A helical minibinder against a GIY-YIG domain protein

This site on a GIY-YIG domain-containing protein from Gammaproteobacteria posed a mixed chemical problem. Its strands, helices and loops placed hydrophobic side chains beside charges and exposed backbone groups, so a binder had to cover the greasy parts while giving the polar ones partners. All structures and outcomes here were computational predictions, and no effect on binding was measured in an experiment.

Target sequence: MTEPVIWQLYMVQTAAGALYTGITLDVIRRFRQHQQGTGAKALRGKGPLSLQYSSVVGSRAAASRLEYQVKQLTRGKKLQIIASQPASLADWLTQNG

Starting binder, 63 residues: SPMTPREKAFAELFLQAVELIEEGSLTPEVARGTIRSIKDVAEKEGLSKVFDELAEKYKHVIQ

This is the structural model for those sequences.
Amino acid sequence: MTEPVIWQLYMVQTAAGALYTGITLDVIRRFRQHQQGTGAKALRGKGPLSLQYSSVVGSRAAASRLEYQVKQLTRGKKLQIIASQPASLADWLTQNG
Amino acid sequence: SPMTPREKAFAELFLQAVELIEEGSLTPEVARGTIRSIKDVAEKEGLSKVFDELAEKYKHVIQ
């Protein structure tokens, strides 16, 4: 019997203000990896990093779809997500995307 | 009373958020947003009772 897993979507801001979107099963571990320089190559040397958004999604397929949608957004729209902290990113994207 | 596997996975996710807040890794606004996202999933998945129990237990952390 397969244990349930719950994917999360998160957004990180670099010291220069650049925004990075990712998905993970463990936001704490993944964020620490980014901070330590062992995570995404794009974030290495870009510290200090800050975690600006974290949202529970569900399946990997749903999380991957949302990640793609967020990455296609303008910077202004990404900042709107961060400012409003939507409880459901999927619902927010339907209404504002 | 044992939790189902689904309830256990949800509880672990809640506890991850508590750890992030305790470490000071989140601003208060991001912390509140994270808890709201967890609550939203709990309501949609029929896990509000588990959420309410955890939120009461850790109320001093999640404010």

The binder's first helix lay against target P4, I6, I28 and R32, while its second ran along the strand bearing target Q52 to V56 and the stretch from Q85 to D91. The starting design served as the first lead, and each variant was made from the current lead and compared with it.

F10K, in the first helix, ranked far lower. Binder F10 had only grazed target I6, and the variant could not be placed with confidence. So slight a contact hardly explained the loss, but the ring may have supported the binder's own core, where a charge would fit poorly.

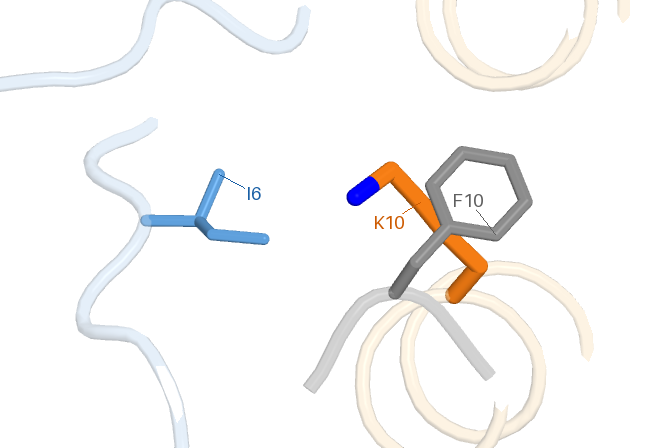
Binder F10K near target I6, with the old side chain in gray, the new one in orange and the target in blue. Only one of the repeated predictions is pictured each time, with dashes for its possible hydrogen bonds; the discussion ignores those that don't recur across predictions.

E23F with R36P gave a predicted loss. Binder E23 had formed a salt bridge with target R32, and binder R36 had hydrogen bonded to the backbone of target Q85. No reliable pose emerged. Either missing polar group could have mattered, as could proline's tendency to disrupt the second helix.

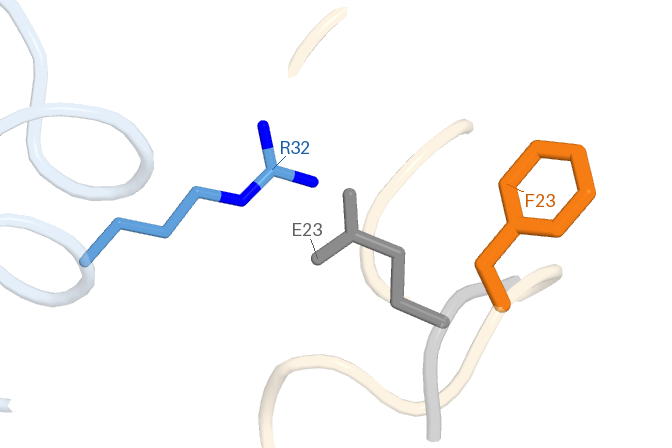
Binder E23F beside target R32.

Q16N with R36V fell far below the current lead. Binder Q16, in the first helix, had rested against target D26 and I28. The new placement was uncertain, but asparagine has a shorter reach, and valine cannot supply arginine's hydrogen bond to target Q85. The two effects could not be separated.

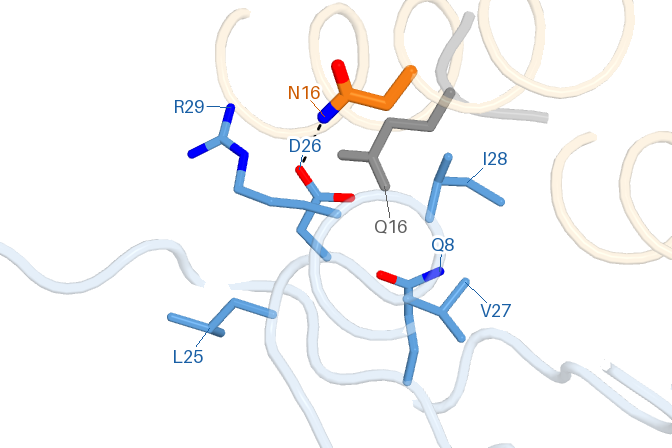
Binder Q16N with target Q8 and L25 through R29.

P5V ranked lower. Binder P5, at the beginning of the first helix, had sat against target P4. Valine kept the position nonpolar yet yielded no dependable pose, suggesting that the ring's shape or its restraint on the backbone mattered.

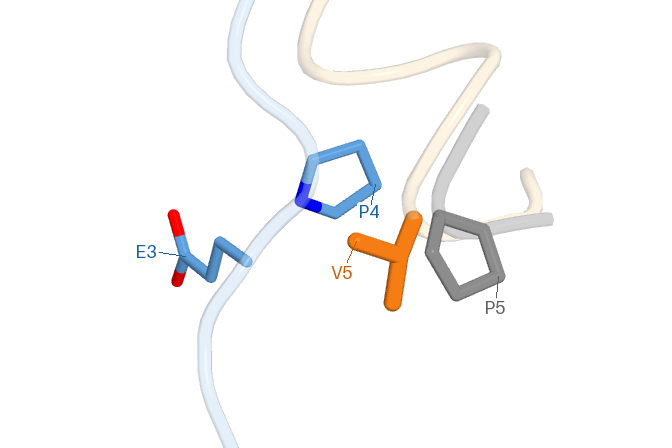
Binder P5V near target E3 and P4.

R36K alone produced a large predicted loss. The positive charge stayed, but the complex was no longer well defined. Arginine's longer reach and flat guanidinium group probably served the backbone of target Q85 better than lysine's amine could.

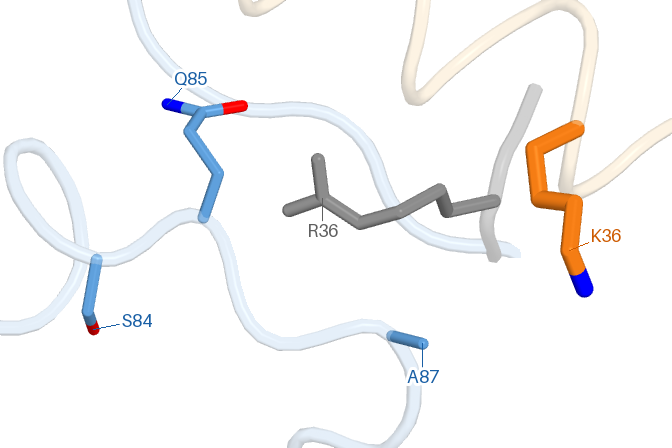
Binder R36K with target S84, Q85 and A87.

V30H with S37L, both in the second helix, ranked far lower. Binder V30 had touched target Q52, while binder S37 had hydrogen bonded to target S55 and the backbone of V56 and A87. Leucine has no hydroxyl for that network and may have crowded it, though histidine could have contributed, and no trustworthy pose was available to check.

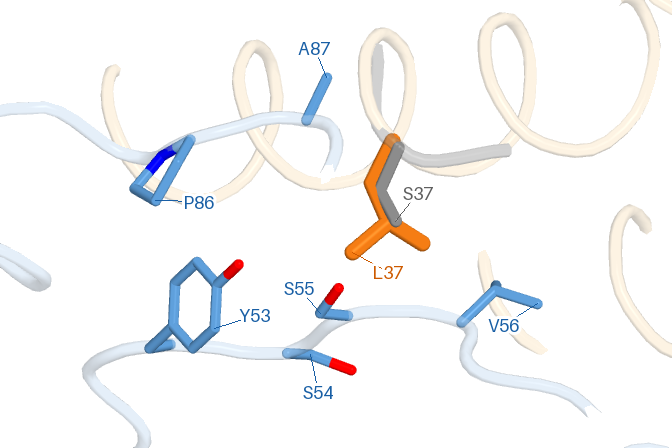
Binder S37L laid onto the lead's pose, among target Y53 through V56, P86 and A87.

P5K with I38L led to a predicted loss. Binder I38, in the second helix, had only brushed target V56, and the variant's position was unresolved. Giving up the proline against target P4 was a plausible cause, as with P5V, but the leucine's share was unknown.

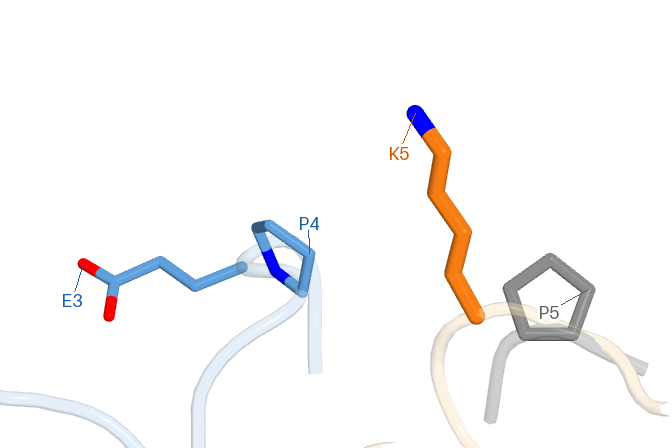
Binder P5K near target E3 and P4.

D40I ranked below the current lead. Binder D40, in the second helix, had lain against target A87, and the variant lacked a convincing pose. That contact did not explain the result, although a partly exposed position might prefer a polar side chain.

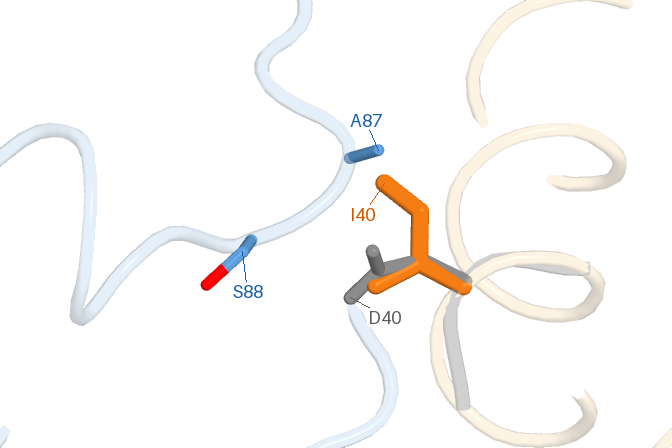
Binder D40I superimposed on the lead's pose, beside target A87 and S88.

A9V with E23K brought a predicted loss. Binder A9, in the first helix, had made glancing contact with target P4 and I6. The new contacts could not be assigned, but valine may have been too bulky there, and lysine would have faced target R32 with a like charge.

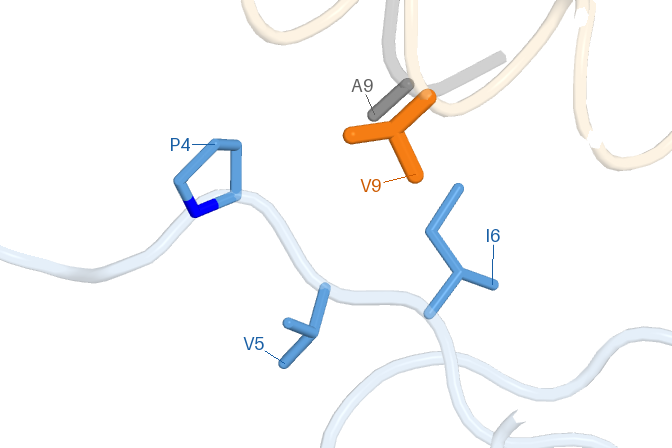
Binder A9V with target P4, V5 and I6.

L13E with E23D ranked lower. Binder L13, in the first helix, had covered target I6 and V56, a hydrophobic patch where a carboxylate would probably be costly. Aspartate kept the charge facing target R32 but shortened its reach. The pose was unreliable, and neither swap was isolated.

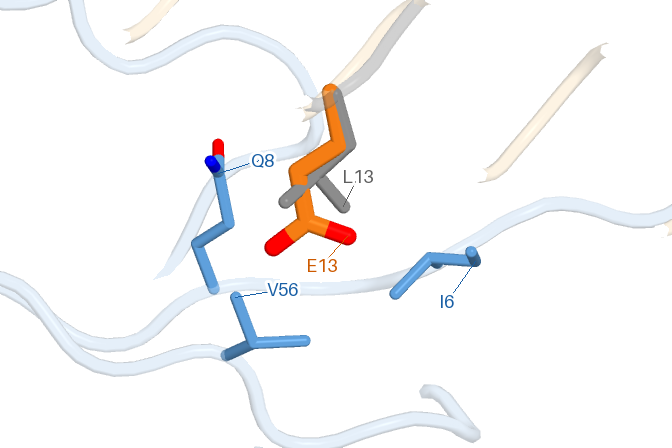
Binder L13E placed on the lead's pose, near target I6, Q8 and V56.

For A9I with Q16R, the predicted loss was large. Both swaps added bulk to the first helix, one near target P4 and I6, the other near target D26 and I28. Crowding was a reasonable inference, though there was no settled pose to confirm it.

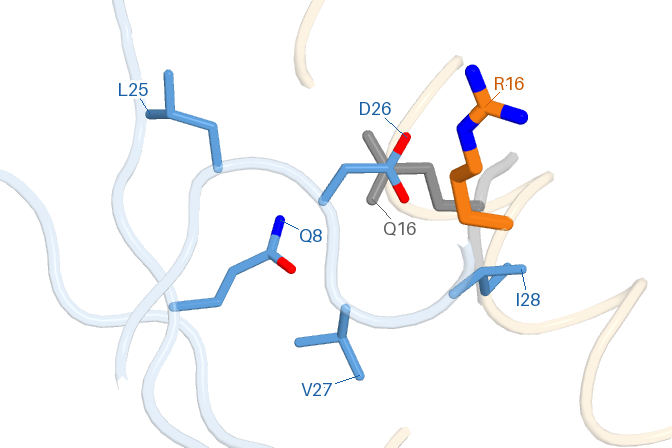
Binder Q16R with target Q8 and L25 through I28.

S37D ranked lower and left the binder's placement in doubt. Aspartate is polar, but it normally cannot donate a hydrogen bond as serine does. The niche formed by target S55, V56 and A87 seemed to prefer a small, neutral hydroxyl.

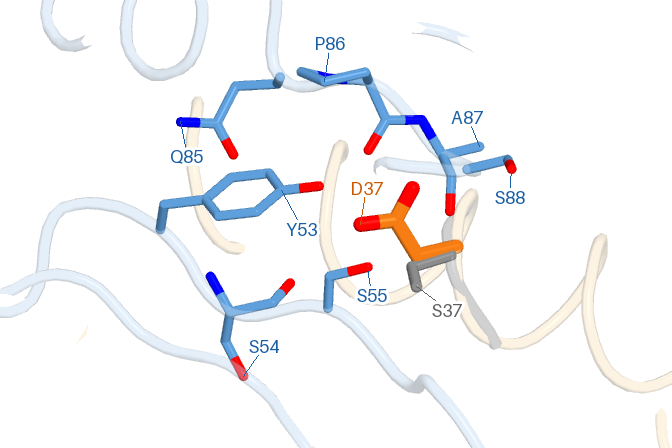
Binder S37D laid onto the lead's pose, among target Y53 through S55 and Q85 through S88.

V30T with S37I gave a predicted loss. Threonine roughly kept valine's shape beside target Q52, whereas isoleucine removed the hydroxyl at binder position 37. No firm pose resulted. The outcome fitted a preference for serine there, without excluding a cost from threonine.

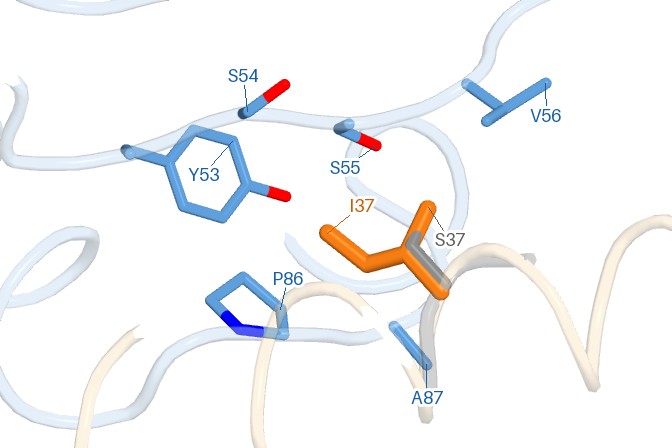
Binder S37I overlaid on the lead's pose, with target Y53 through V56, P86 and A87.

L13M with G33Y ranked about level with the current lead and was not kept. Binder G33, in the second helix, had scarcely reached target Q85, while the tyrosine lay against target S54 and S55 and hydrogen bonded to the V56 backbone. Binder M13 held no steady contact in place of leucine's with target I6 and V56. The binder sat in a different pose, apparently trading one set of contacts for another.

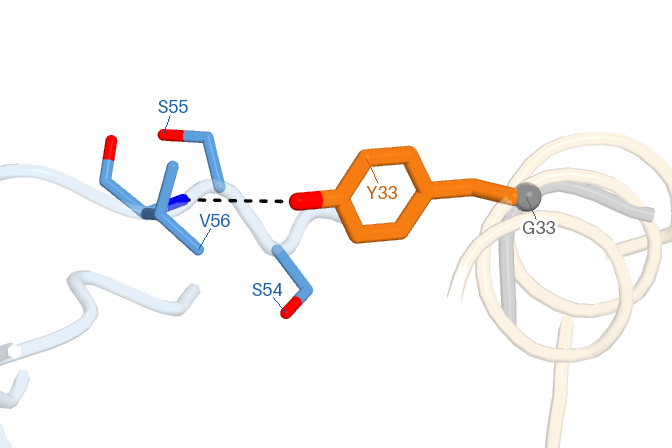
Binder G33Y near target S54, S55 and V56, with the old binder laid onto the new pose.

S25Y with E29L ranked far higher and became the current lead. Binder S25, in the loop between the first two helices, had made no lasting contact. The tyrosine packed against target I28, F31 and R32 and hydrogen bonded to R32, a good chemical match for a ring with a polar tip. Binder L29 settled against target Q85, which glutamate had only skimmed.

Elsewhere, binder A9 gained packing with target P4 and binder L20 with target V27, while binder Q16 lost its contact with target I28 and gained a hydrogen bond to the backbone of target L25. The tyrosine made the more extensive new contacts, but the predicted gain belonged to the pair.

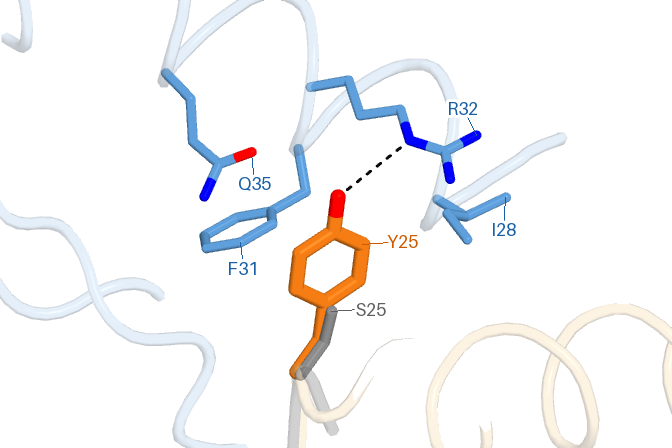
Binder S25Y with target I28, F31, R32 and Q35.

Q16F with K44A caused a large predicted loss against the new lead. Binder Q16 had hydrogen bonded to target Q8 and the L25 backbone, and binder K44, in the second helix, had formed a salt bridge with target D91. Neither replacement could make those bonds, which may explain why the variant found no secure pose.

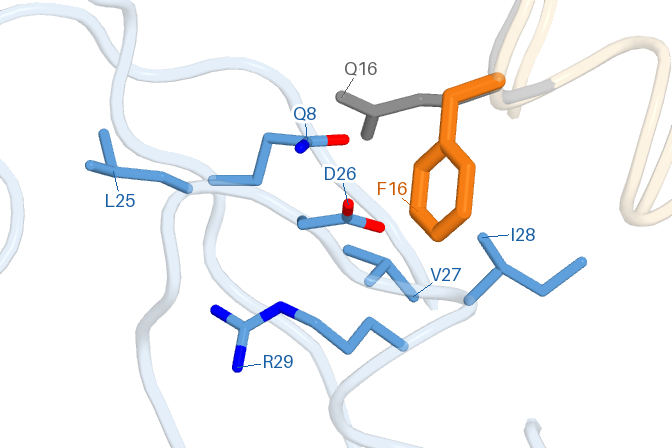
Binder Q16F set onto the lead's pose, with target Q8 and L25 through R29.

L13V gave a predicted gain and was carried forward. Leucine had contacted target I6, Q8 and V56, whereas valine kept only I6 and Q8. The contacts alone did not explain the gain. A more compact nonpolar side chain may have let the helix sit more comfortably.

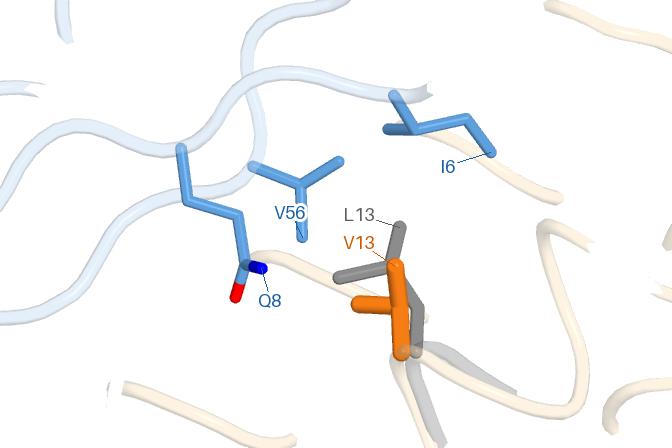
Binder L13V beside target I6, Q8 and V56.

Y25Q with L29H left the ranking essentially unchanged, and the current lead stayed. Binder Q25 kept contact with target F31 and hydrogen bonded to Q35, giving up I28 and R32. Binder H29 still touched target Q85 and added a hydrogen bond to the A83 backbone. Binder V30 also picked up target Q85, while binder L20 lost target V27. The new interactions seemed to offset the lost ones.

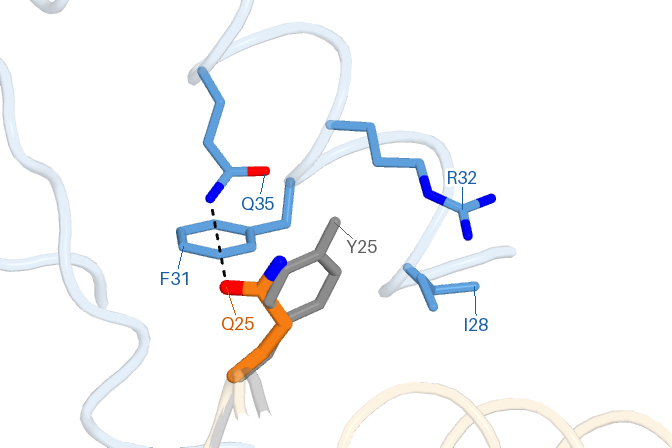
Binder Y25Q with target I28, F31, R32 and Q35.

E19S with P28E ranked about the same and was not adopted. Binder E19, in the first helix, had packed against target I28 and formed a salt bridge with R32, while serine only grazed I28. Binder position 28 made no steady contact before or after. The bridge appeared dispensable, perhaps because binder E23 and Y25 also engaged target R32.

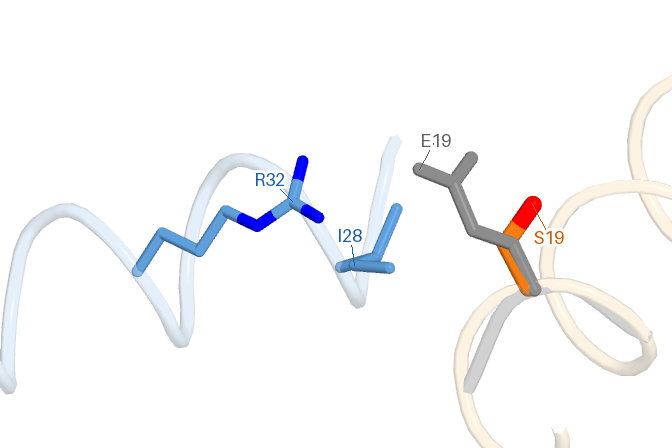
Binder E19S near target I28 and R32.

The best design overall carried L13V, S25Y and E29L. It ranked far higher than the start, and its interface was predicted with confidence.

Final binder: SPMTPREKAFAEVFLQAVELIEEGYLTPLVARGTIRSIKDVAEKEGLSKVFDELAEKYKHVIQ

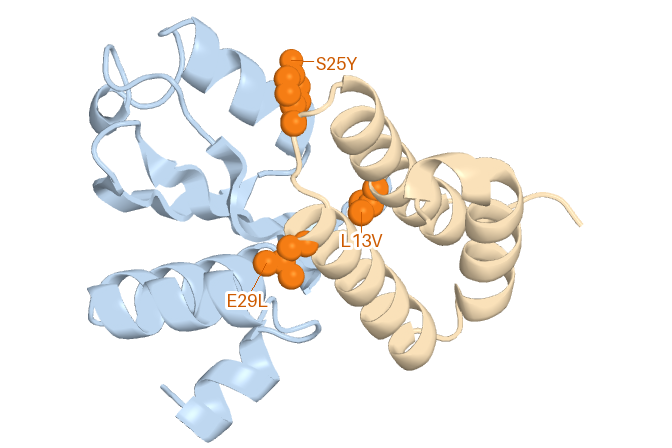
The final complex, with the target in pale blue, the binder in pale orange and the side chains changed by L13V, S25Y and E29L as orange spheres.

Taken together, the predictions favored nonpolar packing framed by well-placed polar groups. On the binder's first helix, that meant proline at 5 against target P4, compact A9 and V13 over target I6, glutamine at 16 bonding to target Q8 and the L25 backbone, and glutamate at 23 facing target R32. Binder L20, L26 and V41 added hydrophobic contacts but were never varied. Binder positions 25 and 29 did best with side chains able to reach the target helix around F31 and the region around Q85, with tyrosine and leucine about matched by glutamine and histidine. Along the second helix, the predictions favored arginine at 36 for the target Q85 backbone, serine at 37 for target S55, V56 and A87, aspartate over isoleucine at 40, and lysine at 44 opposite target D91.

They disfavored a charge in place of binder F10, loss of P5, even lysine for R36, and bulky or charged replacements for S37. Larger residues at binder positions 9 and 16, an acid at 13, and replacement of E23 or K44 also accompanied predicted losses, though only in paired swaps, so those cautions were less certain.